# An antibody Fv against the DUF7336 protein of Kiloniella laminariae

The binder covers a broad face of the DUF7336 domain-containing protein from Kiloniella laminariae. This surface takes in an exposed strand, neighbouring helices, an acidic patch and a long loop near the C-terminus.

Target sequence: MRKVYILEHVQEFDEYREIVKTLGVFENEEKARKAIAKLKSMPEFTGSEDGFSISCTIVDNTGWLEGYGEG

Starting design: VH: QVQLVETGGGLVQPGGSLRLSCEASEIEIRYLRMTWVRQAPGKGLEWVSLIYGSRRKYLSDSLKGRFTVSRDNSKNTMNLEMNSLRAGDTAVYYCARLFLHGRSFFDVWGQGTTVTVSS VL: AIQLTQSPSSLSASVGDRVTITCQATHDLRKYLNWYQQKPGKAPKLLIYDASRLDTGVPSRFSGSGFGTTFTFTISSLQPEDIATYFCHQGLSLIAIFGPGTKVEIK

Backbone model:
């Protein structure tokens, strides 16, 4: 079972609304962190470093969260 | 490997306050979905709070007004401010990482810090 | 709100025995049910996710099955190091809901 790491940037407008940019998919956490180091200085992301998010998922697998919480 | 370490537990009188901290290693906590979970002696696990992003903070309904969750990026810590403590708050407090896109599980846990509320 | 129950609440078995634990949910979880092991004095550790998938490094004697509202966790041959409490956890949402736990001991 292979895990991959998804890098996103989330721009939050209020407690429930957001815009998500999918920035890349990485084979390990370290590569995702290195990508953040390059991206966080760009004008698009200056002042919004807290919007970067690293999560993992499983290759060749489907899934989704239900609407029980904010996400 | 990512590691989480909780500190700040101790013995406190009813009505007192404590501040717990969870420090992460090898990753910046600001990029993670972080959770507090507690376990009373001999009991199961109870969710306490979730923090992530620039302003996403969630607390268990029964603990709102007494507990506050926060993050200090300069120290790489997640914090739990506990006020008006009661005997029922006696527990081991764990921090954990929620780390899965499209589903939910906790892949990294700290070893816990013990809070004892007694007169 | 989703509620989880587990049975039995505790059990005692011999080394080599097959151990089975059941988790019941009030809502359809599809496959999104996880299992954690908590050894005495230690933090929980993820064993199984998505009902039946073993996390990396988990011994093959552990297994899980189920879909919907009923899920089963099995240890095919109990070992001394498996003394622990086992918890189910719903994986549908960001708010964590855990089962009450099943304590497993060696007689």
């Amino acid at each position: 079972m292979r895990k991959v790491y998804i890098l996103e940037h989330v721009q939050e407008f209020d407690e429930y609304r957001e815009i998500v940019k999918t920035l890349g998919v990485f084979e390990n956490e370290e590569k995702a962190r290195k990508a953040i180091a390059k991206l966080k200085s760009m004008p698009e992301f200056t002042g919004s470093e807290d919007g970067f998010s690293i999560s993992c998922t499983i290759v060749d697998n489907t899934g989704w969260l239900e609407g029980y919480g904010e996400g | 490997q990512v590691q989480l370490v909780e500190t700040g537990g101790g013995l406190v009188q009813p009505g007192g306050s404590l501040r717990l901290s969870c420090e992460a290693s090898e990753i910046e906590i600001r990029y993670l979905r972080m959770t507090w979970v507690r376990q009373a002696p001999g009991k199961g696990l109870e969710w306490v709070s979730l923090i992530y992003g620039s302003r996403r903070k969630y607390l268990s309904d029964s603990l709102k007004g007494r507990f506050t969750v926060s993050r200090d990026n300069s120290k790489n810590t997640m914090n739990l401010e506990m006020n008006s403590l009661r005997a029922g708050d006696t527990a081991v407090y764990y921090c954990a990482r929620l780390f899965l896109h499209g589903r939910s599980f906790f892949d990294v846990w700290g070893q816990g810090t013990t809070v004892t509320v007694s007169s | 709100a989703i509620q989880l129950t587990q049975s039995p609440s505790s059990l005692s078995a011999s080394v080599g025995d097959r151990v089975t634990i059941t988790c019941q949910a009030t809502h359809d979880l599809r496959k999104y049910l996880n299992w954690y092991q908590q050894k005495p004095g230690k933090a929980p550790k993820l064993l199984i996710y998505d009902a039946s998938r073993l996390d990396t490094g988990v011994p093959s004697r552990f297994s899980g099955s189920g879909f919907g509202t009923t899920f089963t966790f099995t240890i095919s041959s109990l070992q001394p190091e498996d003394i622990a409490t086992y918890f189910c956890h719903q994986g549908l949402s960001l708010i964590a809901i855990f089962g009450p736990g099943t304590k497993v001991e060696i007689k």

Binder residues carry H: for the heavy chain or L: for the light chain, and target residues have no prefix. Numbering runs sequentially along each chain and follows no antibody scheme. All structures and outcomes here come from computational predictions of the interface, not from measurements. Each round alters the current lead, which at first is the starting design.

## CDR-H3 and the exposed strand

Round 1 makes H:L100Y, and predicted binding stays about level. The leucine in CDR-H3 rests against C56, whereas the larger tyrosine only grazes S55 and C56. H:H101 gains a hydrogen bond to S55, but H:R56 loses its bond to the E15 backbone and L:Y32 leaves G63. These shifts may cancel out, and the change is not kept.

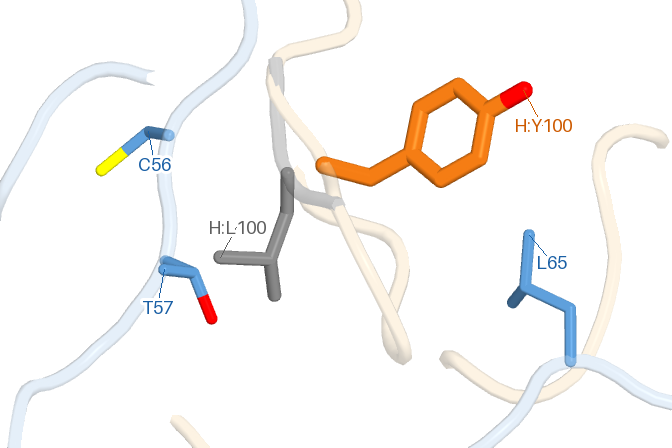
H:L100Y beside C56, T57 and L65, with the old side chain gray, the new one orange and target residues blue. In every panel, a dashed line is a polar contact in that particular model; the text follows the consensus of the predictions, so the two can differ.

In round 2, the model estimates that H:R56V/H:L100K/L:R53K diminishes binding. In the current lead, H:R56 of CDR-H2 forms a salt bridge with E18 and a hydrogen bond to the E15 backbone, which a valine side chain cannot supply. H:L100K puts a charge where leucine meets C56, while L:R53K alters a residue that only brushes N61. The variant cannot be placed reliably on the target, so the cause is uncertain. It is set aside.

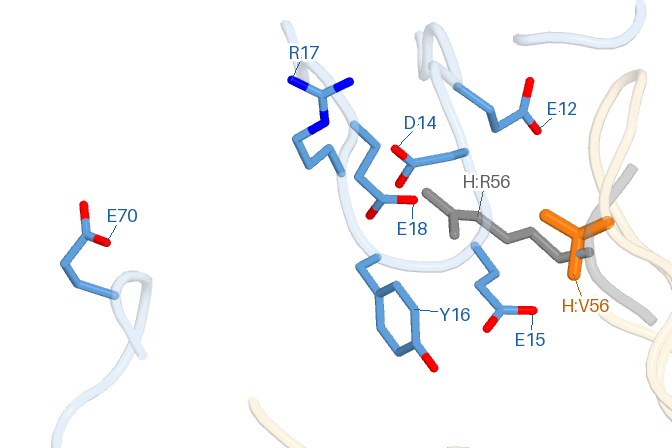
H:R56V with target residues E12, D14, E15 and E18.

With round 3, H:F99N/H:H101D/L:Y32W/L:L92Y, predicted binding suffers. H:F99 lies against Y5, E29 and I54 through C56, and H:H101 touches I6 while pairing its backbone with that of C56. L:Y32 and L:L92 meet the long loop at G63 and E66. No dependable structure emerges, but losing a broad aromatic surface and bringing aspartate to an acidic target are both plausible costs. The current lead stands.

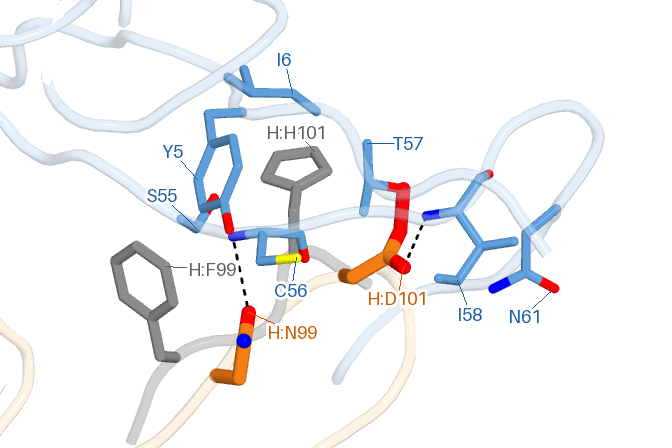
H:H101D and H:F99N near Y5, I6, S55 and C56 of the target.

Given H:Y52N/H:L100M/H:H101L/L:R53S in round 4, modelled binding drops. H:Y52 has no lasting target contact and L:R53 very little, so suspicion falls on the CDR-H3 residues that cover C56 and I6. H:Y52 could still help shape its own loop, and without a trustworthy pose these possibilities cannot be separated. Nothing is carried forward.

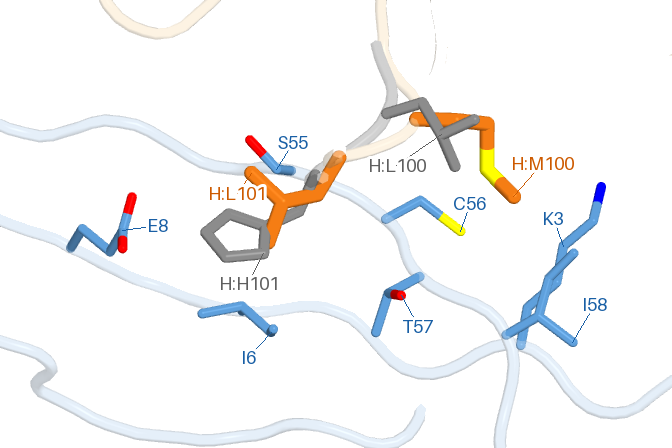
H:H101L and H:L100M with target residues I6, E8, S55 and C56.

In round 5, the model estimates that H:F99Q/H:L100Y/H:G102V boosts binding. Glutamine gives up most of the phenylalanine's packing, but stays against C56 and hydrogen-bonds to its backbone. H:Y100 now lies on S55 and bonds to E8 and S53. H:V102 trades the glycine's backbone bond with W64 for packing against T62 and G63.

Elsewhere, H:E28 leaves the like charge of E49 and forms a salt bridge with R33, while H:H101 loses its backbone pairing with C56. Since H:L100Y alone makes little difference, the gain appears to need one or both of its neighbours, perhaps because the reshaped loop brings polar groups within reach of the strand. This variant becomes the current lead.

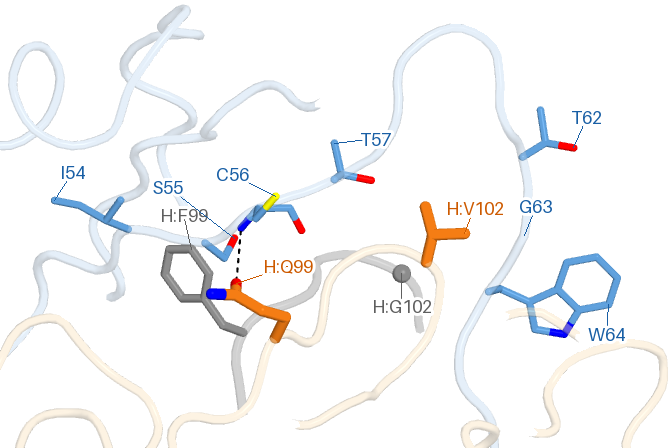
H:F99Q and H:G102V beside target residues S55, C56, T62, G63 and W64.

As for round 6, H:L32I/H:Q99T/L:Y49W, binding is predicted to suffer. H:L32 only skims E29 and I54, H:Q99 holds the C56 backbone, and the framework residue L:Y49 rests on I58. Threonine may be too short to keep the glutamine's bond, and tryptophan may crowd I58, though the variant's position is too uncertain to confirm either. The changes are dropped.

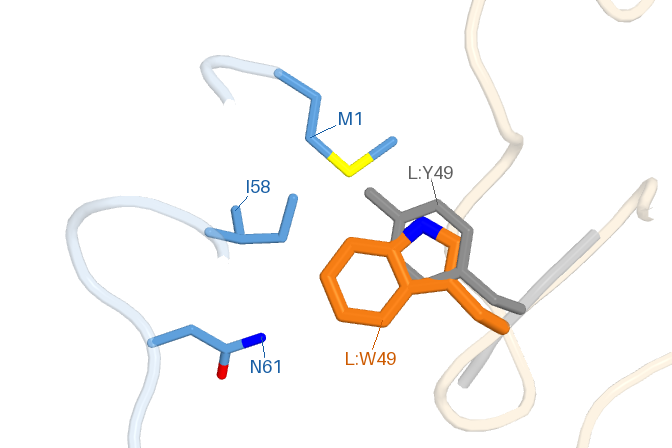
L:Y49W with M1, I58 and N61 of the target.

## The acidic patch and the helices

Round 7 makes H:R56F alone, and predicted binding drops. The arginine lies against E12, bonds to the E15 backbone and pairs with E18. Phenylalanine offers this cluster of carboxylates neither a positive charge nor a side-chain donor, and the model finds no convincing placement for the variant. The patch appears to favor a basic residue, which also fits round 2. H:R56 stays.

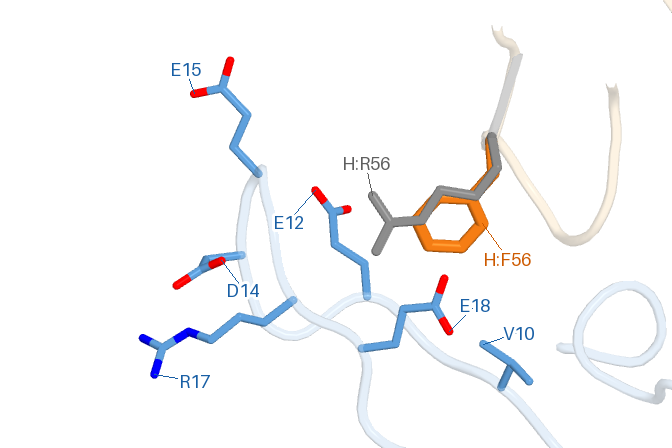
H:R56F among target residues E12, D14, E15 and E18.

In round 8, the model estimates that H:Y31F/H:R56G/L:L92Y/L:L94P greatly diminishes binding. H:Y31 of CDR-H1 nestles against I36, E49 and F52, hydrogen-bonds to E49 and pairs its backbone with I54. Phenylalanine keeps the ring but lacks the hydroxyl, and H:R56G again removes the partner of E18. In CDR-L3, proline replaces a leucine that covers L65 and Y68, and might distort the nearby backbone bond between L:L92 and E66. No reliable pose is available to apportion the loss, and the current lead is retained.

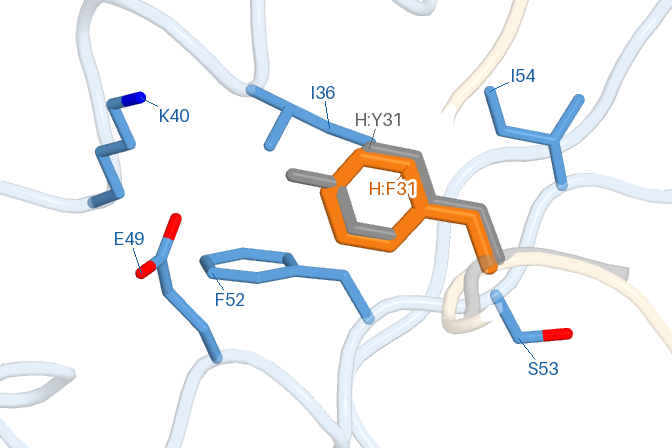
H:Y31F beside I36, E49, F52 and I54 of the target.

With round 9, H:Y31V/L:T56H/L:I95F, predicted binding suffers badly. Valine has neither the reach nor the hydroxyl of tyrosine, so it probably leaves the site between I36, E49 and F52 underfilled. L:T56 makes no stable contact, but L:I95 sits against Y68 and G69, where a ring might fit poorly. The new contacts cannot be read with confidence, and the variant is discarded.

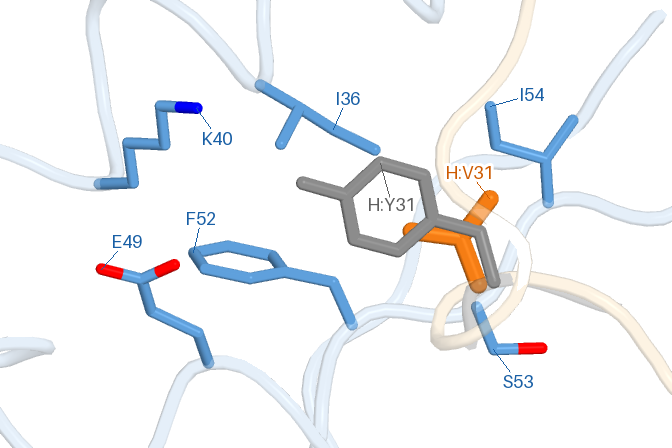
H:Y31V with target residues I36, K40, E49 and F52.

Given H:Y31M/H:R97N/H:Q99Y/L:D50R in round 10, modelled binding drops steeply. Besides replacing the tyrosine ring with a flexible chain, the set removes the arginine that pairs with E29, the glutamine that bonds to C56 and the aspartate that bonds to N61. The complex is again poorly defined, and the current lead holds. Every replacement of H:Y31 accompanies a large loss, which suggests that the tyrosine matters, although none tests it alone.

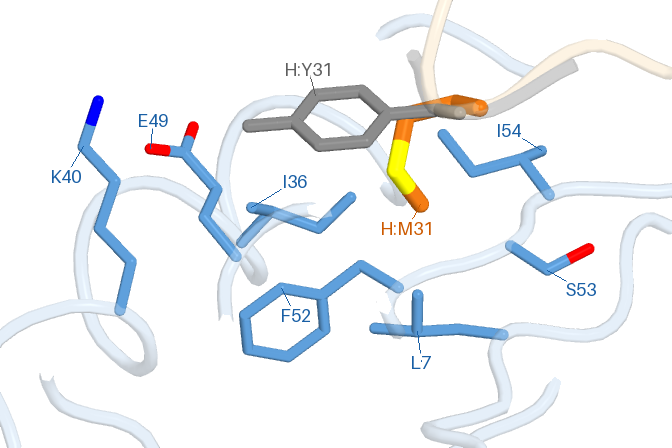
H:Y31M laid onto the earlier design's pose, near target residues I36, E49, F52 and I54.

## The N-terminus and the long loop

In round 11, the model estimates that L:R53Y boosts binding. The CDR-L2 arginine hardly reaches I58 and N61, whereas tyrosine settles against M1. H:R103 also gains packing with I58, and L:Y32 with W64. This single change earns the credit, probably because an aromatic face suits the nonpolar, sulfur-bearing side chain of methionine. It joins the current lead.

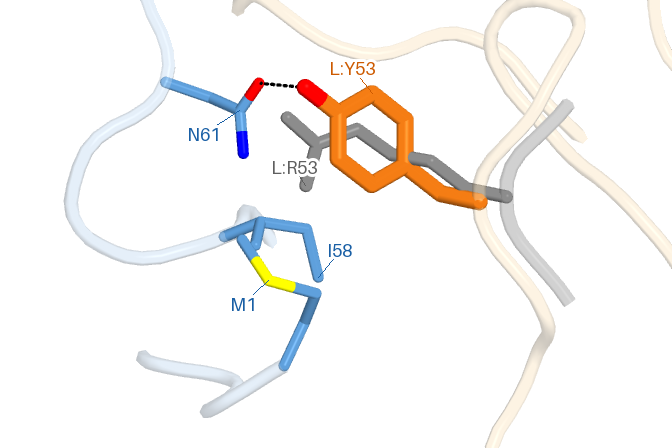
L:R53Y beside target residues M1, I58 and N61.

As for round 12, H:S54A/H:R103K/L:R30K/L:L92M, predicted binding is essentially unaffected. H:A54 loses the serine's side-chain bond to E12 but keeps the backbone one. H:K103 leaves T57 and gains bonds to N61 and the T62 backbone. L:K30 still touches W64 but gives up the bond to its backbone and the E66 salt bridge, while L:M92 holds E66 just as leucine does. CDR-H3 also sheds packing at T62, L65 and G67. The exchanges seem to balance, and none is adopted.

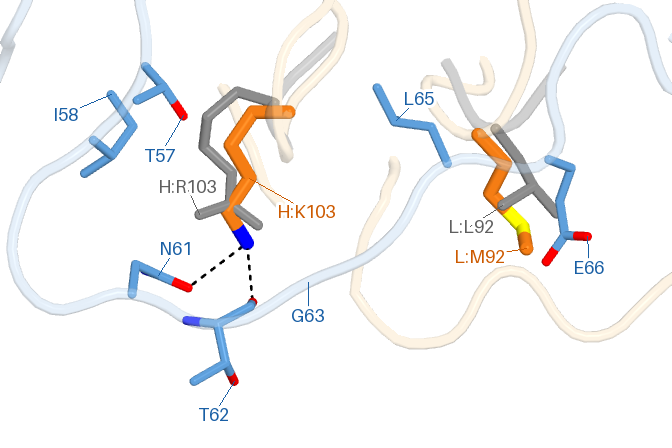
H:R103K and L:L92M with I58, N61, T62 and E66 of the target.

Round 13 makes L:S93D, and computed binding drops. The CDR-L3 serine only skims G67, and aspartate does little more at G67 and G69. The heavy chain gains contacts with E12, R33 and T57, and loses the same CDR-H3 packing as in round 12, so the contacts do not clearly explain the result. A carboxylate with no partner may be costly beside an acidic target. The current lead keeps its serine.

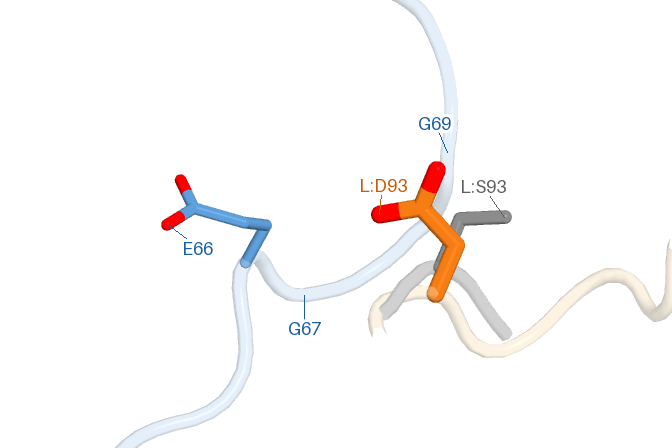
L:S93D near target residues E66, G67 and G69.

In round 14, the model estimates that H:R33Q/H:S104L/L:L92S sharply diminishes binding. Locally little moves: H:Q33 bonds to S53 where arginine bonds to S55, H:L104 still touches L65, and L:S92 keeps the contacts with E66. Farther away, H:E28 loses its salt bridge with the target's R33 and returns to the vicinity of E49, H:S54 loses its backbone bond to E12, and H:Y100 comes off L65. New bonds from H:Q99 to S55 and H:Y100 to E8 apparently fail to compensate. Lost positive charge may contribute, but no change is isolated, and the set is rejected.

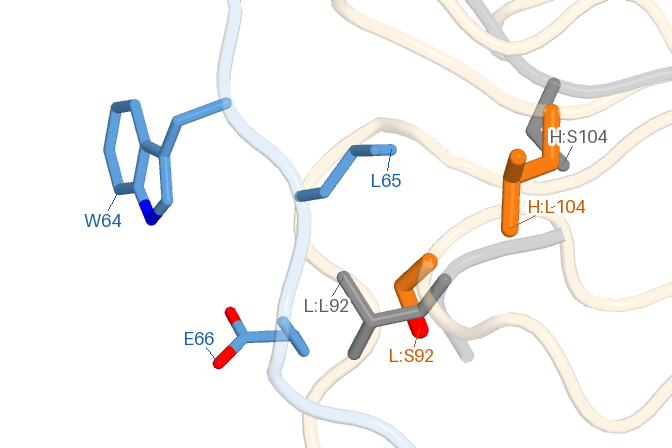
L:L92S and H:S104L beside W64, L65 and E66 of the target.

With round 15, H:S54A/H:F105W/L:Y49V/L:S93D, predicted binding improves. H:F105 has no persistent target contact, but the larger tryptophan spans C56, T57 and I58. L:V49 keeps the contact with I58 and adds M1, and H:A54 retains its backbone bond to E12. L:D93 now lies against Y68 and bonds to its backbone, a partner it lacks in round 13, so its value may depend on its surroundings.

H:R55 and H:R103 also gain hydrogen bonds, while H:Y58 loses Y68 and H:Y100 loses G67. Fuller coverage of the strand is a plausible source of the gain, though the credit belongs to the whole set, which enters the current lead.

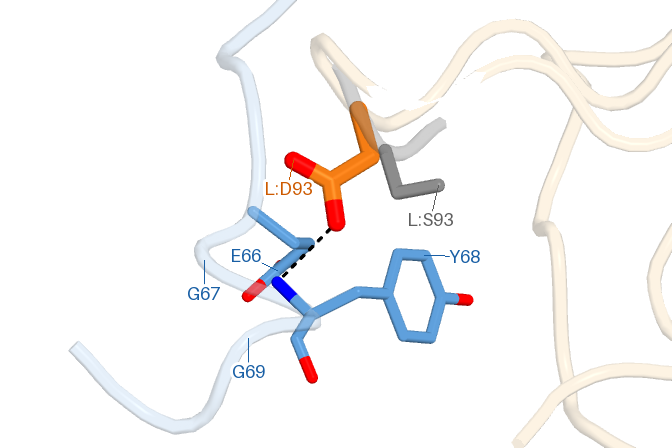
L:S93D with target residues E66, G67, Y68 and G69.

Given L:R30S in round 16, modelled binding stays about level. The CDR-L1 arginine rests on W64, bonds to its backbone and pairs with E66, and serine keeps none of this. H:R33 and H:H101 also lose contacts along the strand. The contacts do not explain the tolerance, but as in round 12, the E66 salt bridge seems to contribute little. The change is not kept.

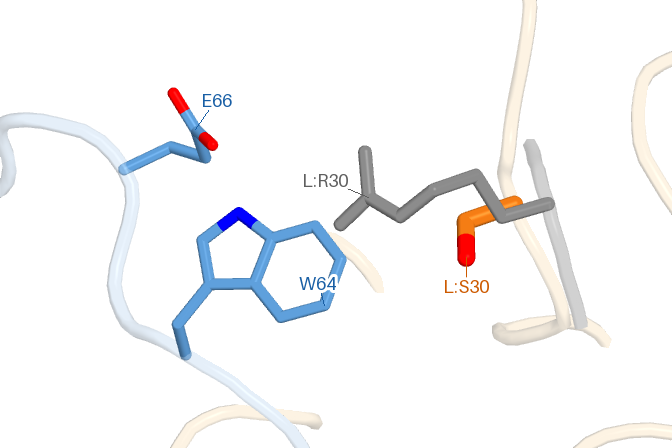
L:R30S beside W64 and E66 of the target.

## The whole interface

The best design comes from round 15 and carries H:S54A/H:F99Q/H:L100Y/H:G102V/H:F105W/L:Y49V/L:R53Y/L:S93D. It is predicted to bind far better than the start, with moderate confidence in the modelled interface.

Final design: VH: QVQLVETGGGLVQPGGSLRLSCEASEIEIRYLRMTWVRQAPGKGLEWVSLIYGARRKYLSDSLKGRFTVSRDNSKNTMNLEMNSLRAGDTAVYYCARLQYHVRSWFDVWGQGTTVTVSS VL: AIQLTQSPSSLSASVGDRVTITCQATHDLRKYLNWYQQKPGKAPKLLIVDASYLDTGVPSRFSGSGFGTTFTFTISSLQPEDIATYFCHQGLDLIAIFGPGTKVEIK

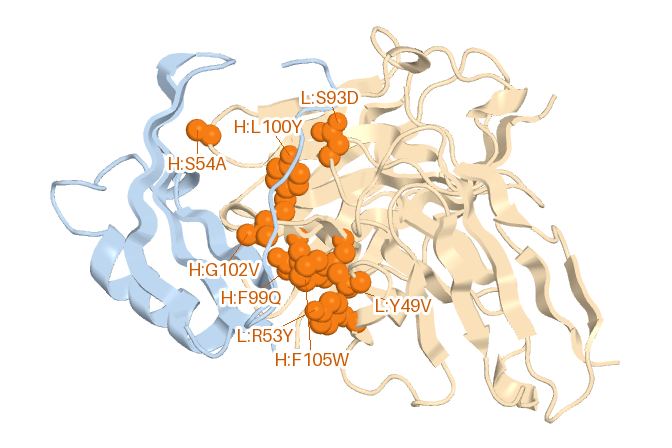
The whole final complex, with the target pale blue, the binder pale orange and side chains that differ from the start as orange spheres.

The predictions favor basic heavy-chain residues facing the target's carboxylates. H:R56 at E12 and E18 has the most direct support, and H:R30, H:R55, H:R71 and H:R97 form further salt bridges. They also favor tyrosine at H:31, whose ring and hydroxyl suit the site formed by I36, E49 and F52.

Along the strand, the preferred CDR-H3 combines a hydrogen-bonding glutamine at H:99, histidine at H:101 and a broad tryptophan at H:105, while H:Y100 and H:V102 end up against the long loop. At the N-terminus, M1 is best met by an aromatic at L:53, with a compact valine at L:49 alongside. L:R30 appears dispensable despite its contacts. The predictions argue against replacing H:Y31, removing the charge of H:R56, or adding an acidic side chain where it has no partner.